The starting design is a 119-residue nanobody that sits with its CDR2, CDR3 and part of its framework against an energy-coupling factor transport system ATP-binding protein from Hydrogenoanaerobacterium. All structures and outcomes here come from computer prediction, with no laboratory measurement behind them.

Target sequence: MDLLTAVEVTQLCLSYGERDVFSDISFRVNFGDIIGISGKSGCGKSSLLHCLCGIIPRFIPANIKGTVKIMGCDLAQMSLAEISTKIGLVGQNPETQVFMPTVEDEIAFGLENMCIAPVEIEQRIDWALDCVGMNGHRKTKPALLSGGQKQLIALACALSMDASIFLFDEPLAFVDEEGRKKLLPIIKNLAQDGKVVIMVDHMSENLQICNSIIGLENGTAKEHFNDTYTARY

Starting nanobody: QVQLQESGGGLVQAGGSLRLSCAASGIIGKNPSWAWYRQTPGKQRERIAIIAAKGRIFYVDSVKGRFTISRDDAKNTMYLQMNSLIPEDTAVYYCNLRNFDDYTTTDFWGRGTQVTVSS

Computed backbone of the complex, before any changes:
């Protein structure tokens, strides 16, 4: 197992009963990569992300074959706690992701469930909010935040859990241009810090930040480097 | 446009050492990341070492403990110190620089330098 490889997917197949979603999906993602997943609506992009973080099959029943390894560990044998400290998922709709009375409560929720001491929770909240540029909003009610700011809080939650792999499911879908300008540089900064970003989007312009694109077509995957300067054919 | 030039390759006996250099010229972003790749004939190019923009370093298992990646930001140069070389290290070694512009990510590649390890 390579220390450089953060995610390794080998011959992954997914079906819901008799309905096949994809088959024989294989790829690797290294630390420091920003990988885009593209494809037509309904082709299984969100299902793929859910397979990578254990939501499928643990919370959404499905037939899965193949393997997913996260930082060298078989995902199927990892506990939910182990997954939460390695992988963060930022979903499409900010309104369904943040629901606690204040921003600090939202970030504290997962940390309290892991029984982390109150002093350390305070330190992690401060640090996570600083990472996403939201340190002035600690006591703010989430309902007062823009869609882009809610996405930043969802990301702060994952950061506070010590995640190294970040899955974004159309993170700009409900975000205006101002929110886009704030969110994309922070996503870029994750990769610059040696973390992993895997980003699903329908719109090709949203995937320009990615160093390579995995296209899901006809239930299979094909990788394209977002690279125009290779000396090779 | 960024241009990358590798140097330091050559023929060496097993157990020996080489130091590869990669000099970058042109307009380089503020916080690039750097990587070394290698390729043997008939195989895909393999990523072997990365320095992330903020300094975190990763190696593949096959080179960890033997190879050391480093950079000199003042000279826009990356290095690969290769110790305890074995014949399986024989490959063309490529420099990679990844620029992170505002909303895009661009990879630049060198032409490669041959390393040959004889038994």
């Amino acid at each position: 197992m390579d220390l450089l490889t953060a995610v390794e997917v080998t011959q992954l197949c997914l079906s819901y009963g008799e309905r096949d979603v994809f088959s024989d999906i294989s790829f690797r993602v290294n630390f420091g990569d920003i990988i885009g997943i593209s494809g037509k609506s309904g082709c299984g992009k969100s299902s793929l992300l859910h397979c990578l973080c254990g939501i499928i099959p643990r919370f959404i029943p499905a037939n899965i074959k193949g393997t997913v390894k996260i930082m060298g560990c078989d995902l199927a044998q990892m506990s939910l706690a182990e997954i939460s400290t390695k992988i963060g998922l930022v979903g499409q709709n900010p309104e369904t992701q943040v629901f606690m009375p204040t921003v600090e409560d939202e970030i504290a929720f997962g940390l309290e469930n892991m029984c982390i001491a109150p002093v350390e929770i305070e330190q992690r909240i401060d640090w996570a909010l600083d990472c996403v540029g939201m340190n002035g909003h600690r006591k703010t009610k989430p309902a007062l935040l823009s869609g882009g700011q809610k996405q930043l809080i969802a990301l702060a939650c994952a950061l506070s859990m010590d995640a190294s792999i970040f899955l974004f499911d159309e993170p700009l879908a409900f975000v205006d241009e101002e929110g886009r300008k704030k969110l994309l540089p922070i996503i870029k900064n994750l990769a610059q810090d040696g973390k992993v970003v895997i980003m699903v989007d329908h719109m090709s312009e949203n995937l320009q930040i990615c160093n390579s694109i995995i296209g899901l077509e006809n239930g299979t995957a094909k990788e394209h480097f977002n690279d125009t300067y290779t000396a090779r054919y | 446009q960024v241009q990358l030039q590798e140097s330091g390759g050559g023929l060496v006996q097993a157990g020996g050492s080489l130091r590869l250099s990669c000099a970058a010229s042109g307009i380089i972003g503020k916080n690039p990341s750097w990587a070394w790749y290698r390729q043997t004939p008939g195989k895909q190019r393999e990523r072997i070492a990365i320095i992330a923009a903020k300094g975190r370093i990763f190696y593949v298992d096959s080179v960890k403990g033997r190879f050391t990646i480093s950079r000199d930001d003042a000279k826009n140069t990356m290095y690969l110190q290769m110790n305890s070389l074995i014949p399986e290290d024989t490959a063309v070694y490529y420099c990679n620089l990844r620029n992170f512009d505002d909303y895009t990510t661009t990879d630049f590649w060198g032409r490669g330098t041959q390393v040959t390890v004889s038994s």

Numbering is sequential along each chain and follows no antibody scheme. In CDR2, A53 and K54 meet the end of a target helix at Q192, while F58 lies against target L4, F31 and G194. Framework R47 and CDR3 R98 form salt bridges with target D33, and the rest of CDR3 reaches across target I34, L184, K188 and the stretch from Q208 to N211. Each round mutates the parent sequence, meaning the best design so far, and is judged against it.

What happens in round 1, when N31H/D107E changes CDR1 and CDR3 together? Predicted binding is far weaker, and the starting design remains the parent sequence. Binder N31 makes a backbone hydrogen bond to target Q192, and D107 only grazes target N211 and D227. The mutant cannot be placed reliably on the target, so it offers no new contacts to compare. Both replacements are larger and may fit poorly, but neither can be blamed alone.

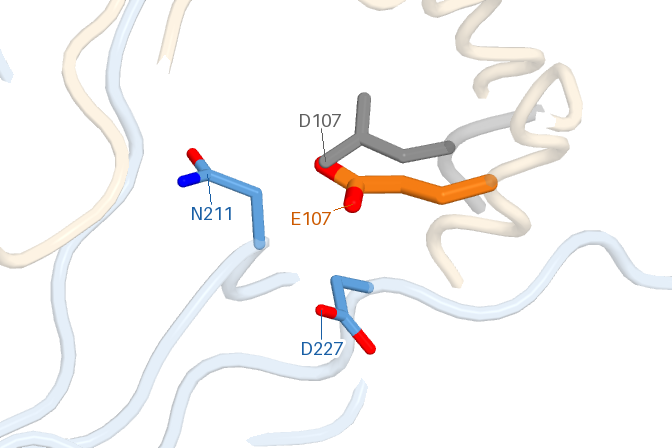
Binder mutation D107E is shown near target N211 and D227, with the old side chain gray, the new one orange and target residues blue. Each close-up shows one of several predicted models, with close polar atoms joined by dashes; the description keeps to bonds found in a majority of the models.

How does Y103L/T104V, at neighboring CDR3 positions, fare in round 2? It is predicted to boost binding and becomes the parent sequence. Y103 rests on target L184 and shares a backbone hydrogen bond with I209. L103 keeps both and adds packing against target P185, K188 and I209, while V104 contacts target Q208 as threonine did. Leucine plausibly settles into this largely nonpolar patch better than a flat ring does, though this round cannot divide the credit between the mutations.

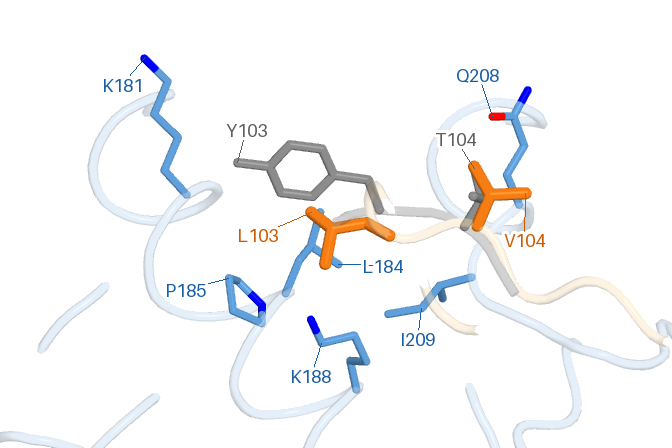
Binder mutations Y103L/T104V appear with target L184, P185, K188, Q208 and I209.

Round 3 tries F58I in CDR2: what does exchanging a ring for a branched chain do? Predicted binding is about the same, so F58 stays. Isoleucine still touches target F31 but no longer reaches L4 or G194, and elsewhere binder D107 gains a backbone hydrogen bond with target T228. That gain may offset the loss, or a hydrophobic contact with target F31 may be enough here.

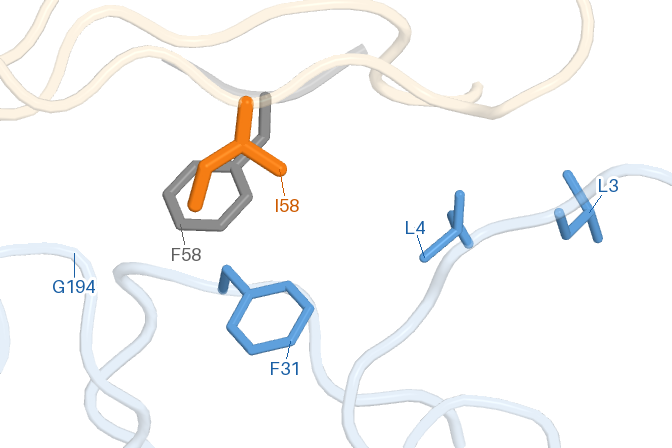
Binder mutation F58I is drawn beside target L3, L4, F31 and G194.

What follows from L103D in CDR3 in round 4? The mutant is expected to be a weaker binder, and leucine is kept. Aspartate retains the contact with target L184 and the backbone bond with I209, but gives up packing on P185, K188 and I209. Binder D102 gains a backbone hydrogen bond to target K188, evidently without making up the difference. Despite that nearby lysine, the patch seems to favor nonpolar bulk over a short, charged group that is costly to take out of water.

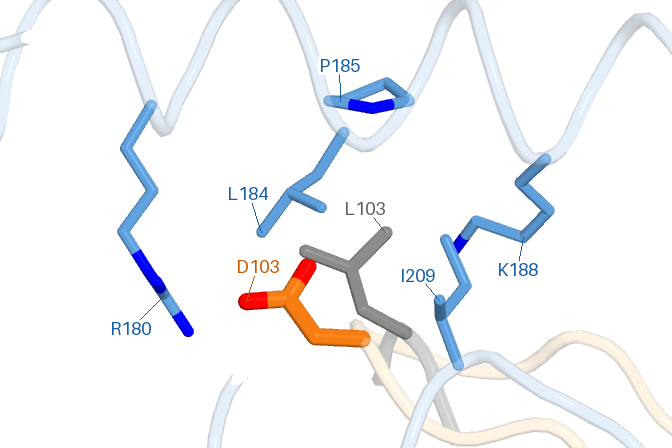
Binder mutation L103D is shown among target R180, L184, P185, K188 and I209.

In round 5, how does CDR2 respond to K54Y? The mutation is predicted to diminish binding greatly and is dropped. In the parent sequence, K54 shares a backbone hydrogen bond with target Q192 and lies against Q192 and D193. With tyrosine, no dependable binding arrangement emerges. A flexible, positive lysine should suit a helix end bearing the acidic D193, whereas a rigid, neutral ring may match neither its shape nor its charge.

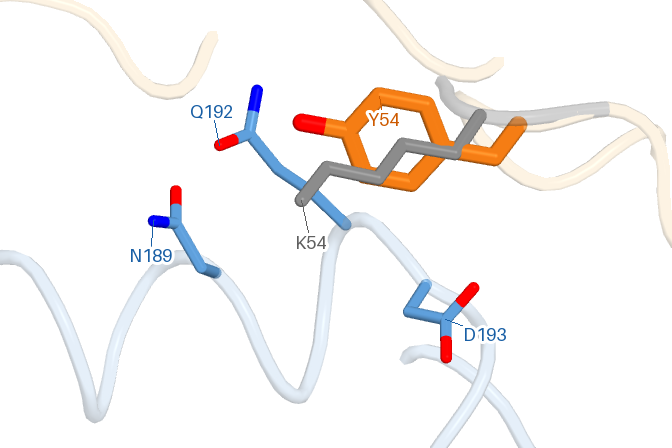
Binder mutation K54Y appears next to target N189, Q192 and D193.

What about K54H at the same position, in round 6? Predicted binding is again far weaker, and lysine stays. Its contacts with target Q192 and D193 give way to a complex too uncertain to interpret. Histidine is smaller than tyrosine, but it is still a ring and is mostly uncharged near neutral pH, so it probably supplies neither the reach nor the charge of lysine.

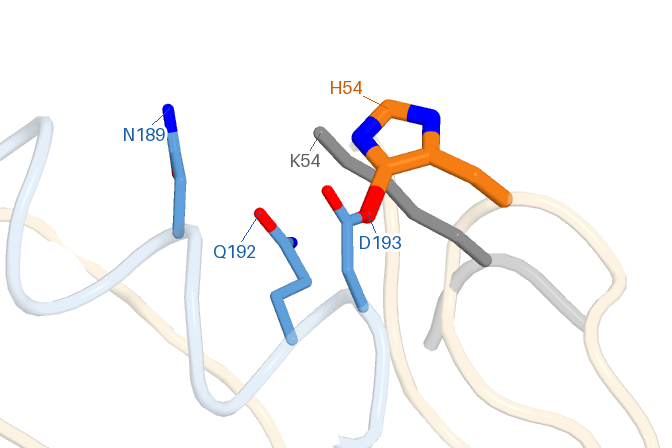
Binder mutation K54H is drawn with target N189, Q192 and D193.

Round 7 makes V104T in CDR3, restoring the starting residue while keeping L103; what is the result? This is expected to be a much weaker binder, so V104 is retained. Valine rests against target Q208, whereas the threonine variant finds no convincing position on the target. The side chains are similar in size, which suggests that a methyl group suits this spot better than a hydroxyl. Valine therefore matters alongside L103, but threonine did contact Q208 alongside Y103, and the contacts do not explain so large a drop.

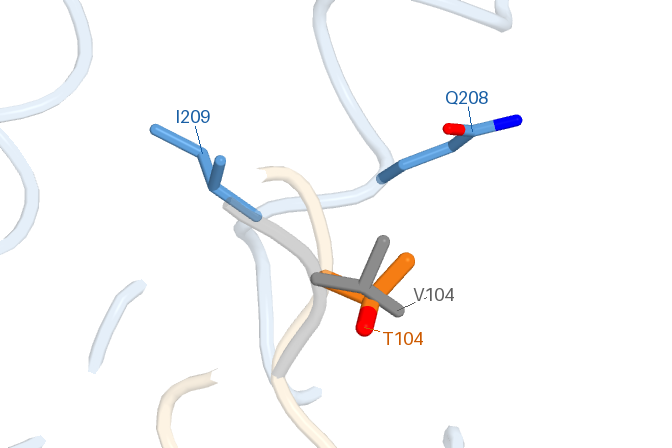
Binder mutation V104T is shown beside target Q208 and I209.

What does A53L do to CDR2 in round 8? It is predicted to diminish binding sharply, leaving the parent sequence unchanged. A53 sits against target Q192, close enough for their backbones to hydrogen bond, and the leucine variant has no trustworthy placement. A likely reason is that this close approach leaves too little room for a larger side chain.

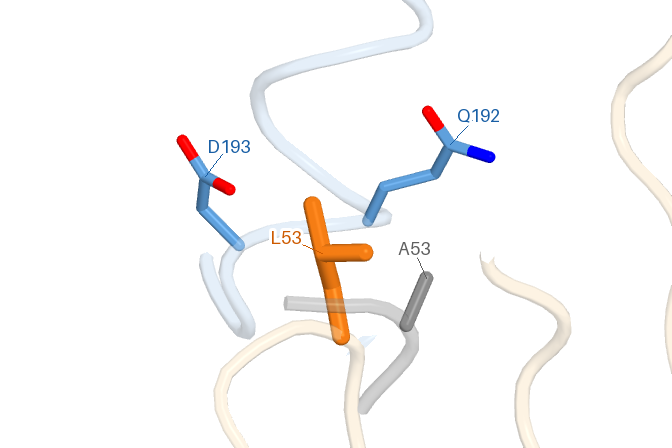
Binder mutation A53L appears with target Q192 and D193.

How does K54S in CDR2 turn out in round 9? Predicted binding is far weaker, and K54 is kept. The modelled complex is unreliable, so nothing can be said to replace lysine's contacts with target Q192 and D193. Because serine is small, crowding alone cannot explain the results at this position. Tyrosine, histidine and serine all lack a long, positively charged side chain, although these variants do not separate length from charge.

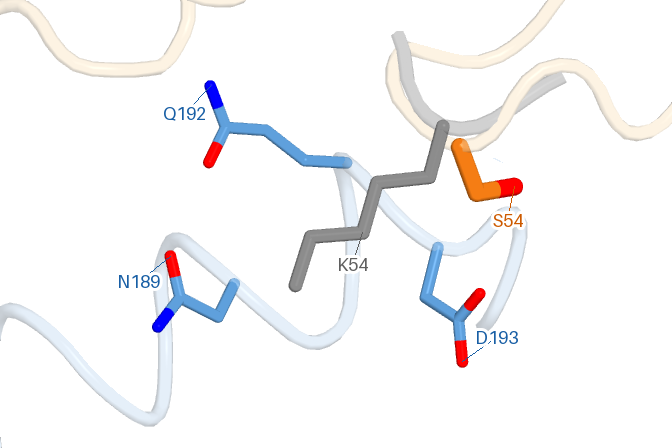
Binder mutation K54S is laid onto the parent sequence's pose, near target N189, Q192 and D193.

Round 10 introduces Y59G in CDR2: what is the effect of removing this side chain? Predicted binding is stronger, and G59 joins the parent sequence. Going into this round, Y59 only brushes target D2, L3 and L4. G59 forms backbone hydrogen bonds with target D2 and L4, while binder I57 gains a backbone bond with D2 and packing against M1. Binder T105 loses its packing on target I209. Glycine's small size and flexibility may let CDR2 pair more closely with the target's N-terminal backbone.

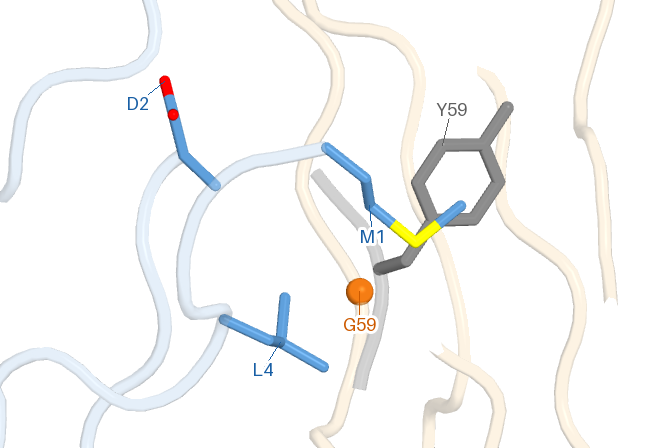
Binder mutation Y59G is drawn alongside target M1, D2 and L4.

What comes of I50F, at the beginning of CDR2, in round 11? The mutant is expected to be a stronger binder and becomes the parent sequence. I50 scarcely reaches target L4 and F31, whereas F50 lies against target G32. Binder R47 also gains a hydrogen bond to the backbone of target F31, and T105 regains its packing on target I209, though R98 loses a hydrogen bond to target N211. Glycine leaves the backbone exposed, and a flat ring plausibly fills the space above it.

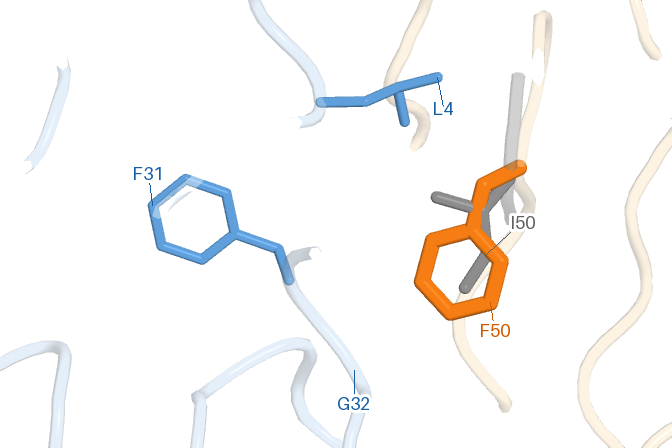
Binder mutation I50F is shown with target L4, F31 and G32.

In round 12, what difference does T106H make in CDR3? Predicted binding is essentially unchanged, and T106 stays. Threonine only skims target N226 and T228, and histidine makes no lasting contact. Binder N31 and R98 lose hydrogen bonds to target Q192 and G32, respectively, and T105 loses packing on target I209. Position 106 appears peripheral, and those other contacts seem dispensable in this setting.

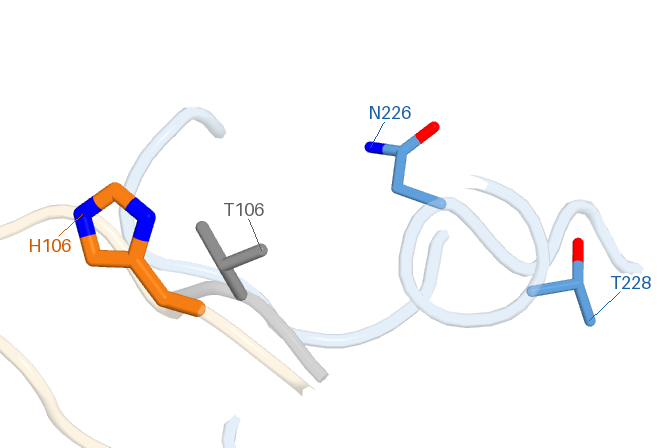
Binder mutation T106H appears near target N226 and T228.

How does the neighboring CDR3 mutation D107S perform in round 13? It is predicted to diminish binding and is not carried forward. Both aspartate and serine rest against target D227, so the local contact does not explain the result. Removing a negative charge beside another might even have seemed helpful. Elsewhere, binder L103 gains packing on target I209, F100 loses it on target Q192, and N31 and R98 lose the same hydrogen bonds as in round 12. A subtle shift of the loop is possible, but the cause is unclear.

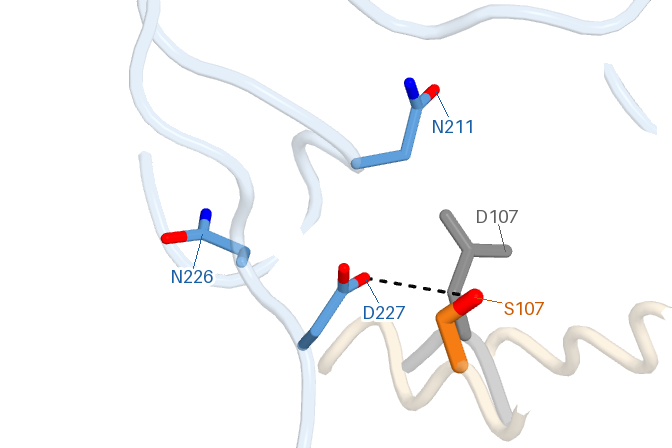
Binder mutation D107S is drawn with target N211, N226 and D227.

What happens when round 14 makes F100G in CDR3? Predicted binding holds about level, and the parent sequence keeps F100. The ring lies across target I34, K188, A191 and Q192, while glycine makes only glancing contact with K188, N189 and Q192. Binder K54 also loses its contacts with target Q192, and L103 its contact with K188. In return, binder A52 meets target D193, K64 meets target M1, and R98 hydrogen bonds to target N211. These adjustments may compensate, a reminder that a residue with extensive contacts need not be essential.

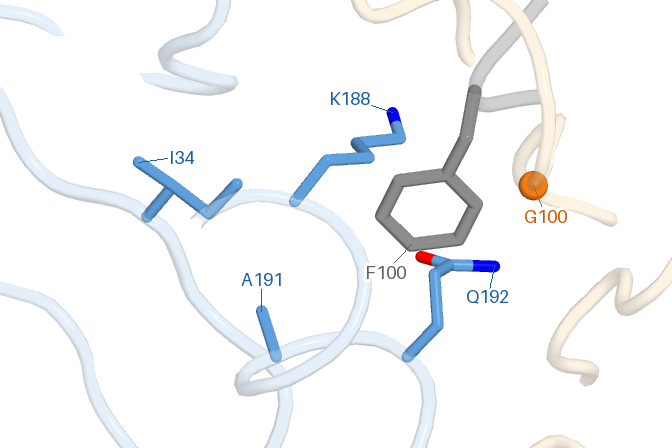
Binder mutation F100G is shown against target I34, K188, A191 and Q192.

Round 15 combines CDR2 and CDR3 changes in K54Y/R98Y; how does the pair fare? The result is expected to be a far weaker binder, and neither mutation is kept. In the parent sequence, K54 engages target Q192 and D193, while R98 forms a salt bridge with target D33, bonds to the G32 backbone and touches N211. With both positive charges gone, no credible complex is predicted. K54Y alone was very damaging in round 5, so the cost of R98Y cannot be read from this pair.

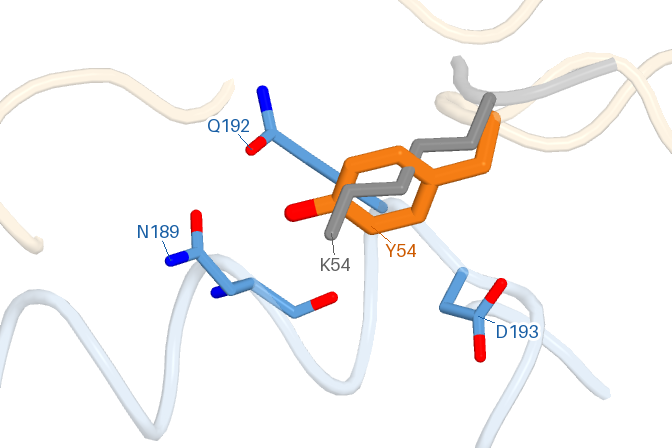
Binder mutation K54Y is laid onto the parent sequence's pose, beside target N189, Q192 and D193.

What does K30S/F100L, in CDR1 and CDR3, bring in round 16? It is expected to bind about as well as the parent sequence, which stays in place. Binder K30 has only marginal contact with target Q192, and S30 has no persistent partner. L100 keeps target I34 and K188 but loses A191 and Q192. The binder's N31, R98 and T105 contacts that lapsed in round 12 lapse here too. The outcome fits the tolerance already seen at position 100, though the two mutations could have offsetting effects.

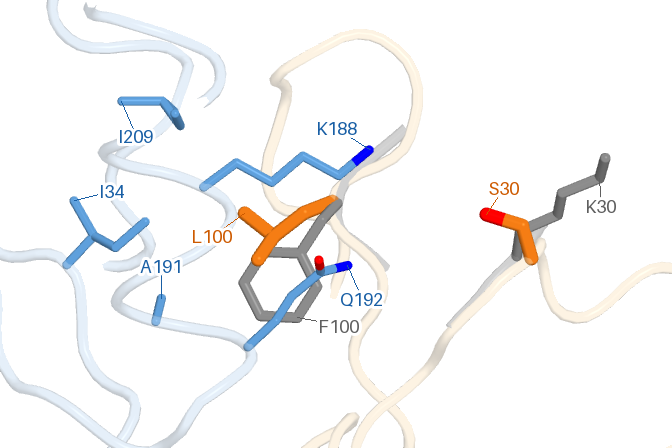
Binder mutations K30S/F100L appear with target I34, K188, A191, Q192 and I209.

The best design overall is the one from round 11, carrying I50F/Y59G/Y103L/T104V. Its predicted binding is far stronger than that of the starting nanobody, and its interface is modelled with confidence.

Final sequence: QVQLQESGGGLVQAGGSLRLSCAASGIIGKNPSWAWYRQTPGKQRERIAFIAAKGRIFGVDSVKGRFTISRDDAKNTMYLQMNSLIPEDTAVYYCNLRNFDDLVTTDFWGRGTQVTVSS

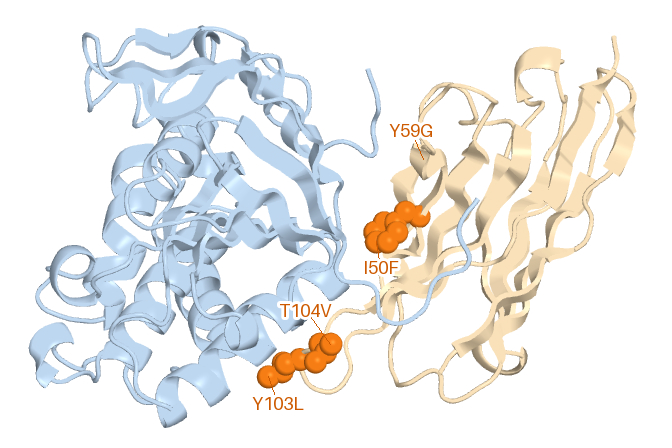
The whole final complex shows the target in pale blue and the binder in pale orange, with side chains that differ from the start as orange spheres.

Against this target, the predictions favor a small alanine at binder position 53 and a long, positive lysine at 54, both facing the target helix end at Q192 and D193. In CDR3 they favor nonpolar L103 and V104 together, with leucine over target L184, P185 and K188. They also favor phenylalanine at binder position 50, over target G32, and glycine at 59, although the backbone bonds that came with glycine are not among the final design's steady contacts. Binder R47 and R98 pair with target D33 in both the starting and final designs, so they look worth keeping, though neither is tested alone. Aspartate is preferred to serine at binder position 107, for reasons the contacts leave open.

Binder positions 30, 58, 100 and 106 tolerate the changes tried without a predicted gain. The changes the predictions argue against are added bulk at 53, rings or a short neutral side chain at 54, an acidic residue at 103, threonine at 104 beside L103, and the N31H/D107E pair.